The target was a bacterial family 2 glycosyl transferase, a member of a group of enzymes that transfer sugars. Its site was a patch of helices and neighbouring loops, mixing aromatic and charged side chains, and the binder was a nanobody.

Target sequence: MKSRLSVTVITHNEEANIVDCLESASWANEIVVLDSDSTDRTVLWAKQFTDRVYSVPWHGFGKNKNQAIDEARMEWIFVLDADERITPALRREIQEILKGDGPADGYRVPRRNHFCGRFIRHLGWYPDYSIRLFRKANGRFIEREVHESVEINGSVGTLREPMLHYTYRTISDFVLRMDRYSTLAAQELLKQDKKPHFGELVWRPFFTFLSLYALKKGFLEGRAGYTLAFLYSTYNFLKYYKFRELHEQRAKDGGQPLED

Starting nanobody: QVQLVETGGGLVQAGGSLRLSCAASGSTYIIVSMGWFRQAPGKEREFVATINLVEEKTYYADSVKGRFTISRDNGKNMVYLQMHSLKPEDTAIYYCAAYAISDELFIGYETYWGQGTQVTVSS

Folding the sequences together gives this model.
Amino acid sequence: MKSRLSVTVITHNEEANIVDCLESASWANEIVVLDSDSTDRTVLWAKQFTDRVYSVPWHGFGKNKNQAIDEARMEWIFVLDADERITPALRREIQEILKGDGPADGYRVPRRNHFCGRFIRHLGWYPDYSIRLFRKANGRFIEREVHESVEINGSVGTLREPMLHYTYRTISDFVLRMDRYSTLAAQELLKQDKKPHFGELVWRPFFTFLSLYALKKGFLEGRAGYTLAFLYSTYNFLKYYKFRELHEQRAKDGGQPLED
Amino acid sequence: QVQLVETGGGLVQAGGSLRLSCAASGSTYIIVSMGWFRQAPGKEREFVATINLVEEKTYYADSVKGRFTISRDNGKNMVYLQMHSLKPEDTAIYYCAAYAISDELFIGYETYWGQGTQVTVSS
């Protein structure tokens, strides 16, 4: 089989992940690793899988991913994050695509998201698609400094077999994101010229829990299902509580009276 | 769904200025960043500027640093790109983009694009 696939990985202090990540890609024709200022054993471990390990300044996710693509020598690129793993089934599906002229120029891959080490099949966490496999000539990351997406010049297909993604390693990771997002969501509510109502602090968390745990089958996910339903319920409580706080502060600053 | 509408494009002389606006709407997503990209005829879409709404930090492509300023309207879902010292190579379709996550699940980040607005810089 012709050498057709480069796997690219960008890293910063990923010693806990990098061995499993690169081991899952060891079947590829080439692995390119771009490391940005790791101070742990990330680079030491990465060099056990490839001699294509580069030290580069951090320029943002999109820029650094594009730089890794630029260093890749093969026709096809698979972009793999350090907290992800290519499954054996996904490997086989990619290899079948690469045997022929696949009908698309890029491919979306379903991700199996994990909460504290457990794959979550329900609660709307699966499938979760991301474009990861594409012809080098047809795909570039849109270079933004925070979160990035790939743009494909051409058609985009969808693969059936998933990769693994370790989405939230700890409950603390989830709670930190919950805090930030509830603040942004509360600000959005304030912009809609809505009034806060106390009942929203009671019935919205309740229905969120019921919807996720019962209707979205959170009960099938054991303790993690309960935990996630509770966390999302808490998110809704925080969102509406913060909305009330912002509404009260606006009234003090602008002189508008508060209700309830 | 996030819907983005760009305004403010047009024809301008080299050295001139334009201000692009982008209005975002949508009730089921949390917008975590907004930004501008551009695509000249026959070229790939390229990053111009972005603002992270969580950290309130701005980022610029090297080609526009010092000439373009991205900002937001506090109280509205509006993002602006103030362009100064425009050059003919700035001629492109400018797209507003938003990076968003579901308000319900915090999974499945999505990028949303506007229809684009043409900016033409004549020499």

Residues are numbered sequentially along each chain, not by an antibody scheme. All structures and binding effects here were computed, not measured, and may be mistaken.

## Variant 1: positions 101, 104 and 105

We begin in the nanobody's CDR3, where swapping isoleucine 101 to proline, glutamate 104 to arginine and leucine 105 to phenylalanine weakened the modelled interaction. Ile101 had rested on the target's Tyr181, Glu104 had grazed its Lys216, and Leu105 had lain against its Gly124. No reliable binding position emerged, and the blame could not be pinned on one swap.

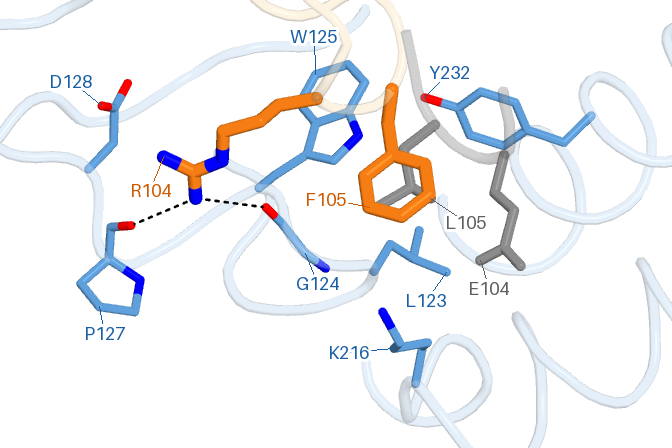
Leucine 105 to phenylalanine and glutamate 104 to arginine near the target's Gly124, Lys216 and Tyr232, with old side chains gray, new ones orange and target residues blue. Dashes in these pictures mark polar contacts in a single prediction; the text goes by what most predictions agree on, which may be fewer bonds.

## Variant 2: positions 26, 106 and 109

Changing glycine 26 to leucine, phenylalanine 106 to tyrosine and tyrosine 109 to tryptophan was predicted to be harmful. Phe106 had nestled among the target's Phe174, Met178, Tyr181, Tyr232 and Tyr235, while Tyr109 had hydrogen-bonded to Tyr181. All three swaps added bulk, so crowding was possible, but the variant could not be placed with confidence.

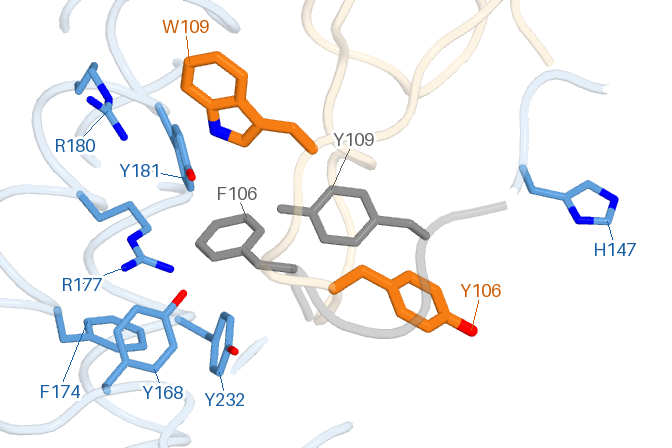
Phenylalanine 106 to tyrosine and tyrosine 109 to tryptophan near the target's Phe174, Tyr181 and Tyr232.

## Variant 3: position 106

On its own, phenylalanine 106 to isoleucine was predicted to be deleterious, and left no dependable pose. Isoleucine is hydrophobic too, so the target's largely aromatic pocket probably needed the size and flat shape of a ring.

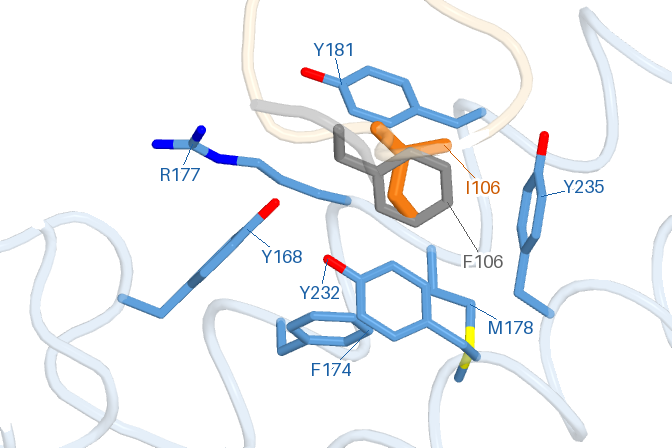
Phenylalanine 106 to isoleucine among the target's Phe174, Met178, Tyr181, Tyr232 and Tyr235.

## Variant 4: position 109

Tyrosine 109 to phenylalanine was predicted to be neutral and was not kept. Removing the hydroxyl removed the hydrogen bond to the target's Tyr181, leaving a ring that brushed Tyr181 and His147. That bond apparently contributed little.

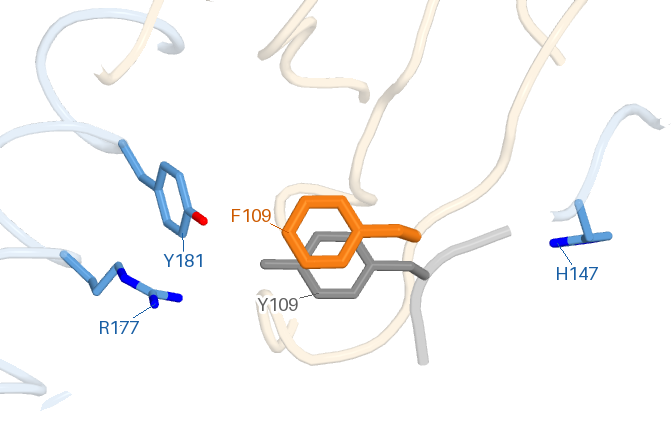
Tyrosine 109 to phenylalanine beside the target's His147 and Tyr181.

## Variant 5: position 106

With phenylalanine 106 to arginine, the modelled interaction got weaker, and no convincing complex formed. A flexible, charged side chain was presumably a poor substitute for a ring surrounded by the target's aromatics and methionine.

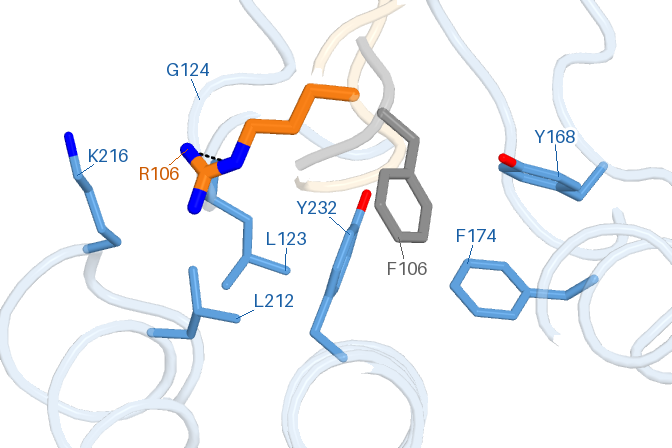
Phenylalanine 106 to arginine near the target's Tyr168, Phe174 and Tyr232.

## Variant 6: position 103

Aspartate 103 to tyrosine was predicted to be harmful. The aspartate had formed a salt bridge with the target's Lys239 and had both touched and hydrogen-bonded to its Tyr235. The new arrangement was uncertain, but an uncharged tyrosine could not have kept the salt bridge.

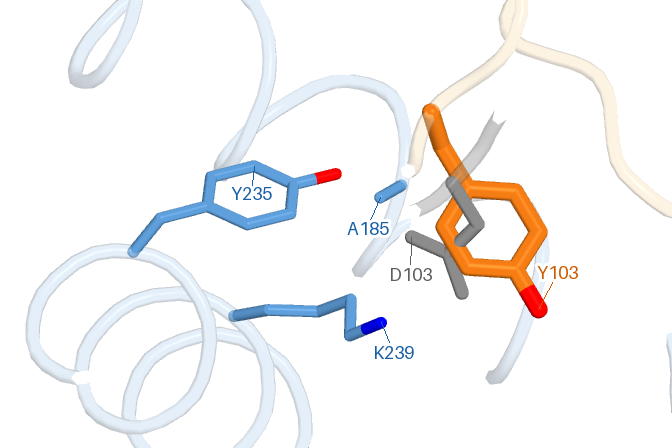
Aspartate 103 to tyrosine near the target's Tyr235 and Lys239.

## Variant 7: position 103

Aspartate 103 to threonine also weakened the modelled interaction, again without a trustworthy pose. Threonine is small and can hydrogen-bond, which suggested that the trouble with both replacements was losing the negative charge opposite the target's Lys239.

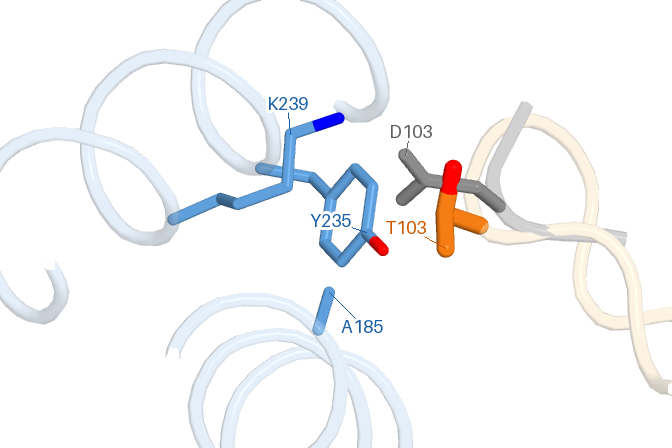
Aspartate 103 to threonine near the target's Tyr235 and Lys239.

## Variant 8: position 105

Leucine 105 to threonine was predicted to be beneficial, and this became the best design so far. Like leucine, threonine lay against the target's Gly124 and made a backbone hydrogen bond to its Tyr232. Next door, the nanobody's Phe106 lost its backbone bond to the target's Tyr168. A smaller, more polar residue may have fitted better, though the contacts did not explain the gain.

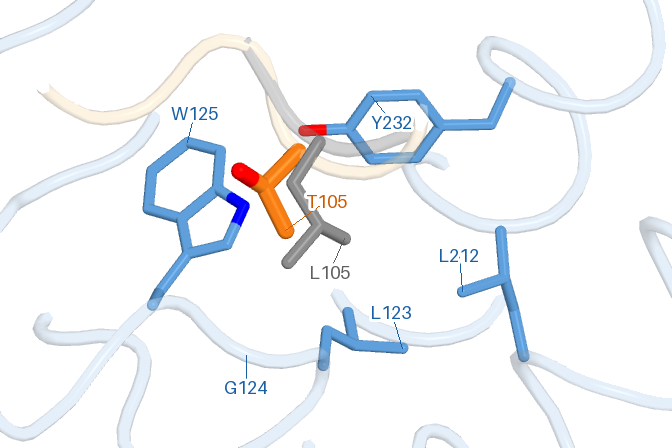
Leucine 105 to threonine beside the target's Gly124, Trp125 and Tyr232.

## Variant 9: position 106

With Thr105 in place, phenylalanine 106 to isoleucine made the modelled interaction much weaker. The ring had still been touching the same five target side chains, and without it no credible pose was found. Changing its neighbour had evidently not made it dispensable.

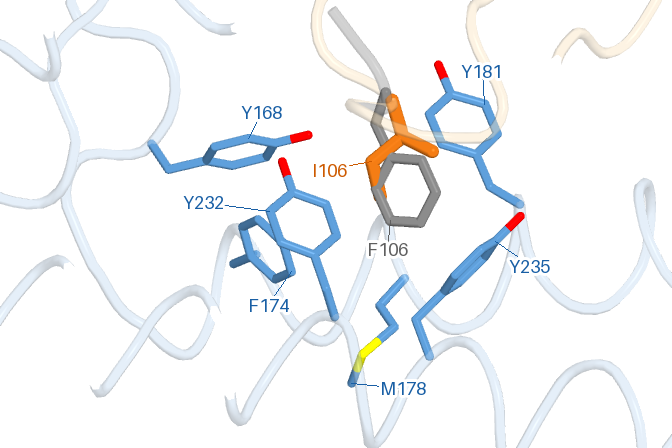
Phenylalanine 106 to isoleucine among the target's Phe174, Met178, Tyr181, Tyr232 and Tyr235.

## Variant 10: position 108

Glycine 108 to histidine strengthened the modelled interaction and was carried forward alongside Thr105. Glycine had made no lasting contact, whereas histidine skimmed the target's Gly124, Trp125, Pro127 and Asp128. The nanobody's Phe106 regained its backbone bond to the target's Tyr168, while Ile107 came away from Asp128. With such light direct contact, the benefit may have come from steadying CDR3, since histidine allows less backbone freedom than glycine.

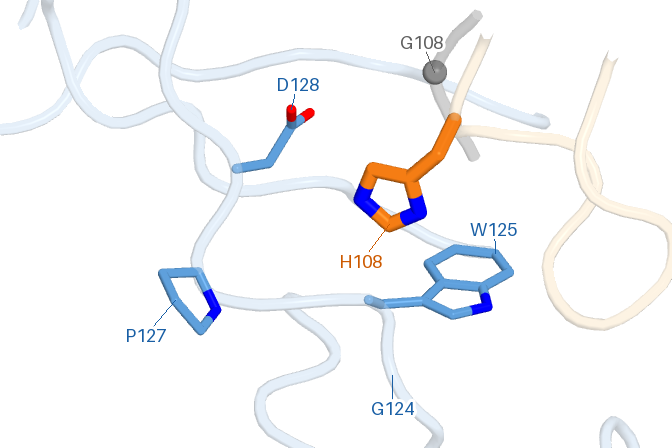
Glycine 108 to histidine beside the target's Gly124, Trp125, Pro127 and Asp128.

## Variant 11: position 111

Threonine 111 to isoleucine was predicted to be harmless, but brought no gain and was set aside. Threonine had leaned on the target's Arg144 and hydrogen-bonded to it, while isoleucine only grazed its Ser149. Here was another hydrogen bond that seemed expendable.

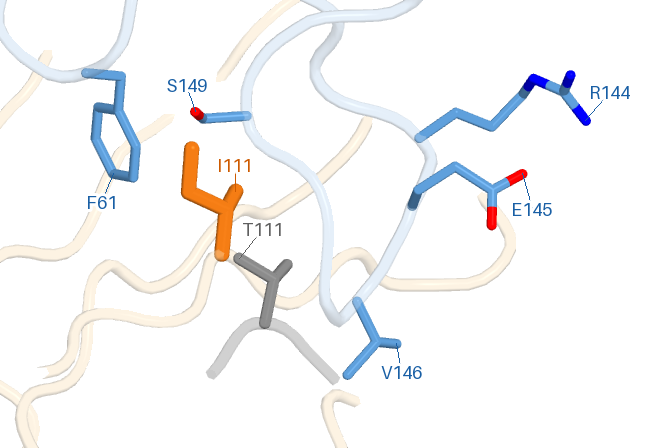
Threonine 111 to isoleucine near the target's Arg144 and Ser149.

## Variant 12: position 53

In CDR2, leucine 53 to proline was predicted to be deleterious. Both residues made only glancing contact with the target's Leu184. Elsewhere, the nanobody's Phe37 gained contact with the target's Glu143, and Tyr109 a hydrogen bond to Tyr181. The contacts therefore did not account for the loss, but proline's rigid backbone may have strained the loop.

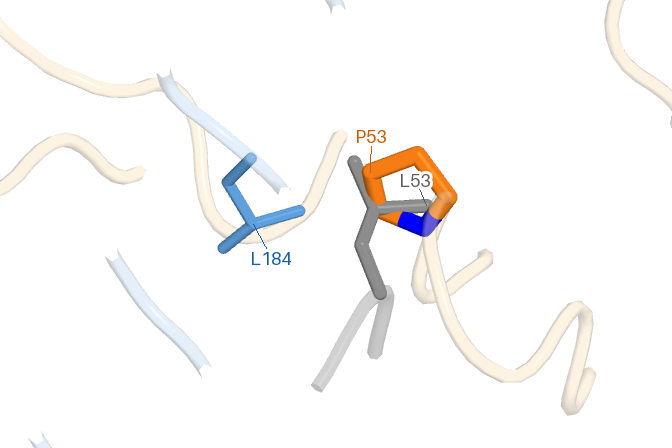
Leucine 53 to proline beside the target's Leu184.

## Variant 13: positions 27, 30 and 33

Three CDR1 swaps, serine 27 to glutamate, isoleucine 30 to asparagine and serine 33 to isoleucine, left the modelled interaction far weaker. Ser27 had brushed the target's Gln192, Ile30 had covered its Tyr181, Leu184 and Ala185, and Ser33 had sat against its Val146. Polar asparagine on that hydrophobic patch was one suspect, but the swaps came together and gave no reliable pose.

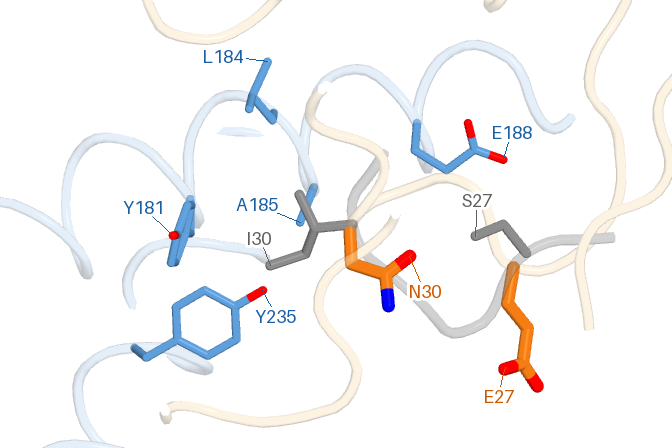
Isoleucine 30 to asparagine and serine 27 to glutamate, laid onto the earlier design's pose, near the target's Tyr181, Leu184 and Glu188.

## Variant 14: position 30

Isoleucine 30 to threonine, made alone, was predicted to be harmful. Threonine kept contact with the target's Leu184 but lost Tyr181 and Ala185. This stretch of helix seemed to prefer a larger, nonpolar partner.

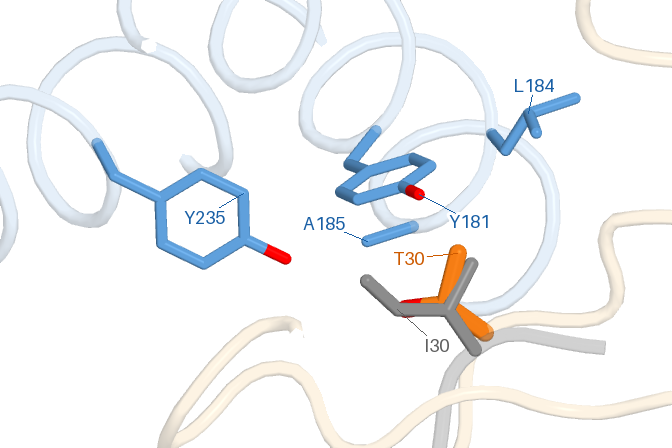
Isoleucine 30 to threonine beside the target's Tyr181, Leu184 and Ala185.

## Variant 15: positions 33, 99 and 103

Together, serine 33 to alanine, tyrosine 99 to leucine and aspartate 103 to glutamate were predicted to be helpful, and all three joined the best design so far. The nanobody shifted on the target. Ala33 left the target's Val146 and lightly touched Phe61. Leu99 settled on Phe61 too, giving up tyrosine's contacts with Val146 and His147, including a hydrogen bond.

Glu103 preserved the bonds to the target's Tyr235 and Lys239, consistent with a need for an acid there. The nanobody's Phe47 also gained contact with the target's His59, and Phe106 with Tyr168. No single swap could be given the credit.

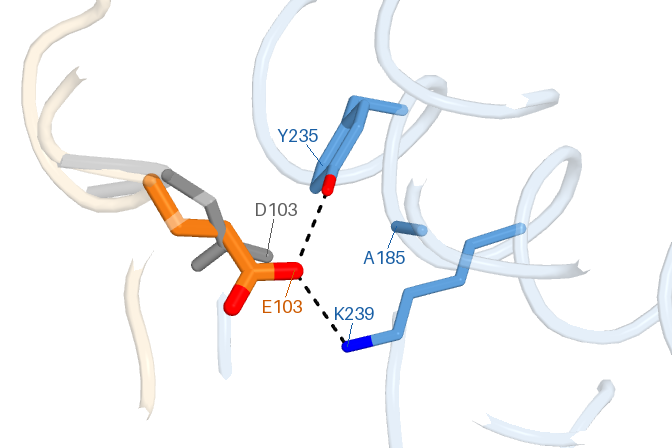
Aspartate 103 to glutamate beside the target's Tyr235 and Lys239.

## Variant 16: position 53

Leucine 53 to phenylalanine left the modelled interaction about the same, so leucine stayed. By now it rested against the target's Leu184, and the ring did likewise. Either hydrophobic side chain seemed adequate.

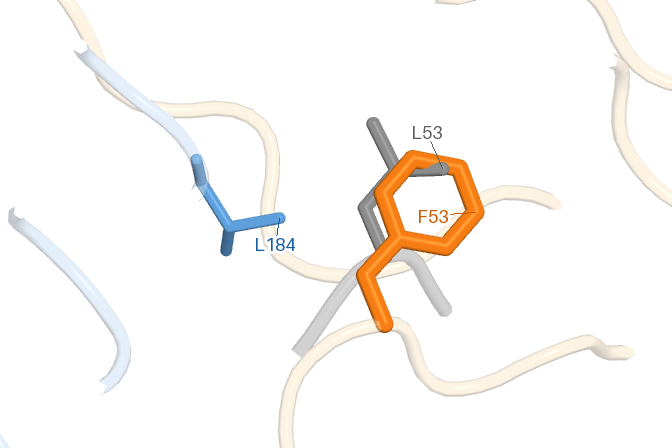
Leucine 53 to phenylalanine beside the target's Leu184.

## What this target wants

The best design overall was variant 15, carrying Ala33, Leu99, Glu103, Thr105 and His108. Its interface was modelled with confidence, and its predicted binding was far better than at the start.

Final nanobody: QVQLVETGGGLVQAGGSLRLSCAASGSTYIIVAMGWFRQAPGKEREFVATINLVEEKTYYADSVKGRFTISRDNGKNMVYLQMHSLKPEDTAIYYCAALAISEETFIHYETYWGQGTQVTVSS

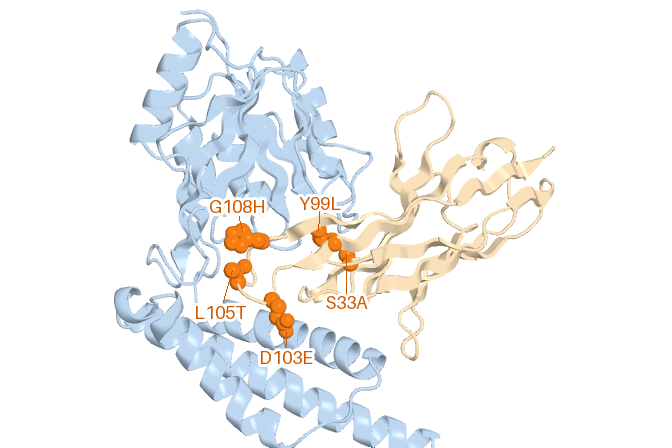
The whole final complex, with the target pale blue, the nanobody pale orange and side chains that differ from the start as orange spheres.

So what did the predictions favor? Above all, they favored phenylalanine at nanobody position 106, in the pocket lined by the target's Phe174, Met178, Tyr181, Tyr232 and Tyr235. They also favored an acid at 103, facing the target's Lys239, and hydrophobic isoleucine at 30, against its Tyr181 and Leu184. Threonine at 105 and histidine at 108 each helped, whereas Ala33 and Leu99, beside the target's Phe61, were supported only in combination with Glu103.

The hydrogen bonds from nanobody positions 109 and 111 appeared optional, and 53 accepted leucine or phenylalanine. The predictions argued against proline at 53, a small polar residue at 30, removing the charge at 103, and trading the ring at 106 for an aliphatic or charged side chain.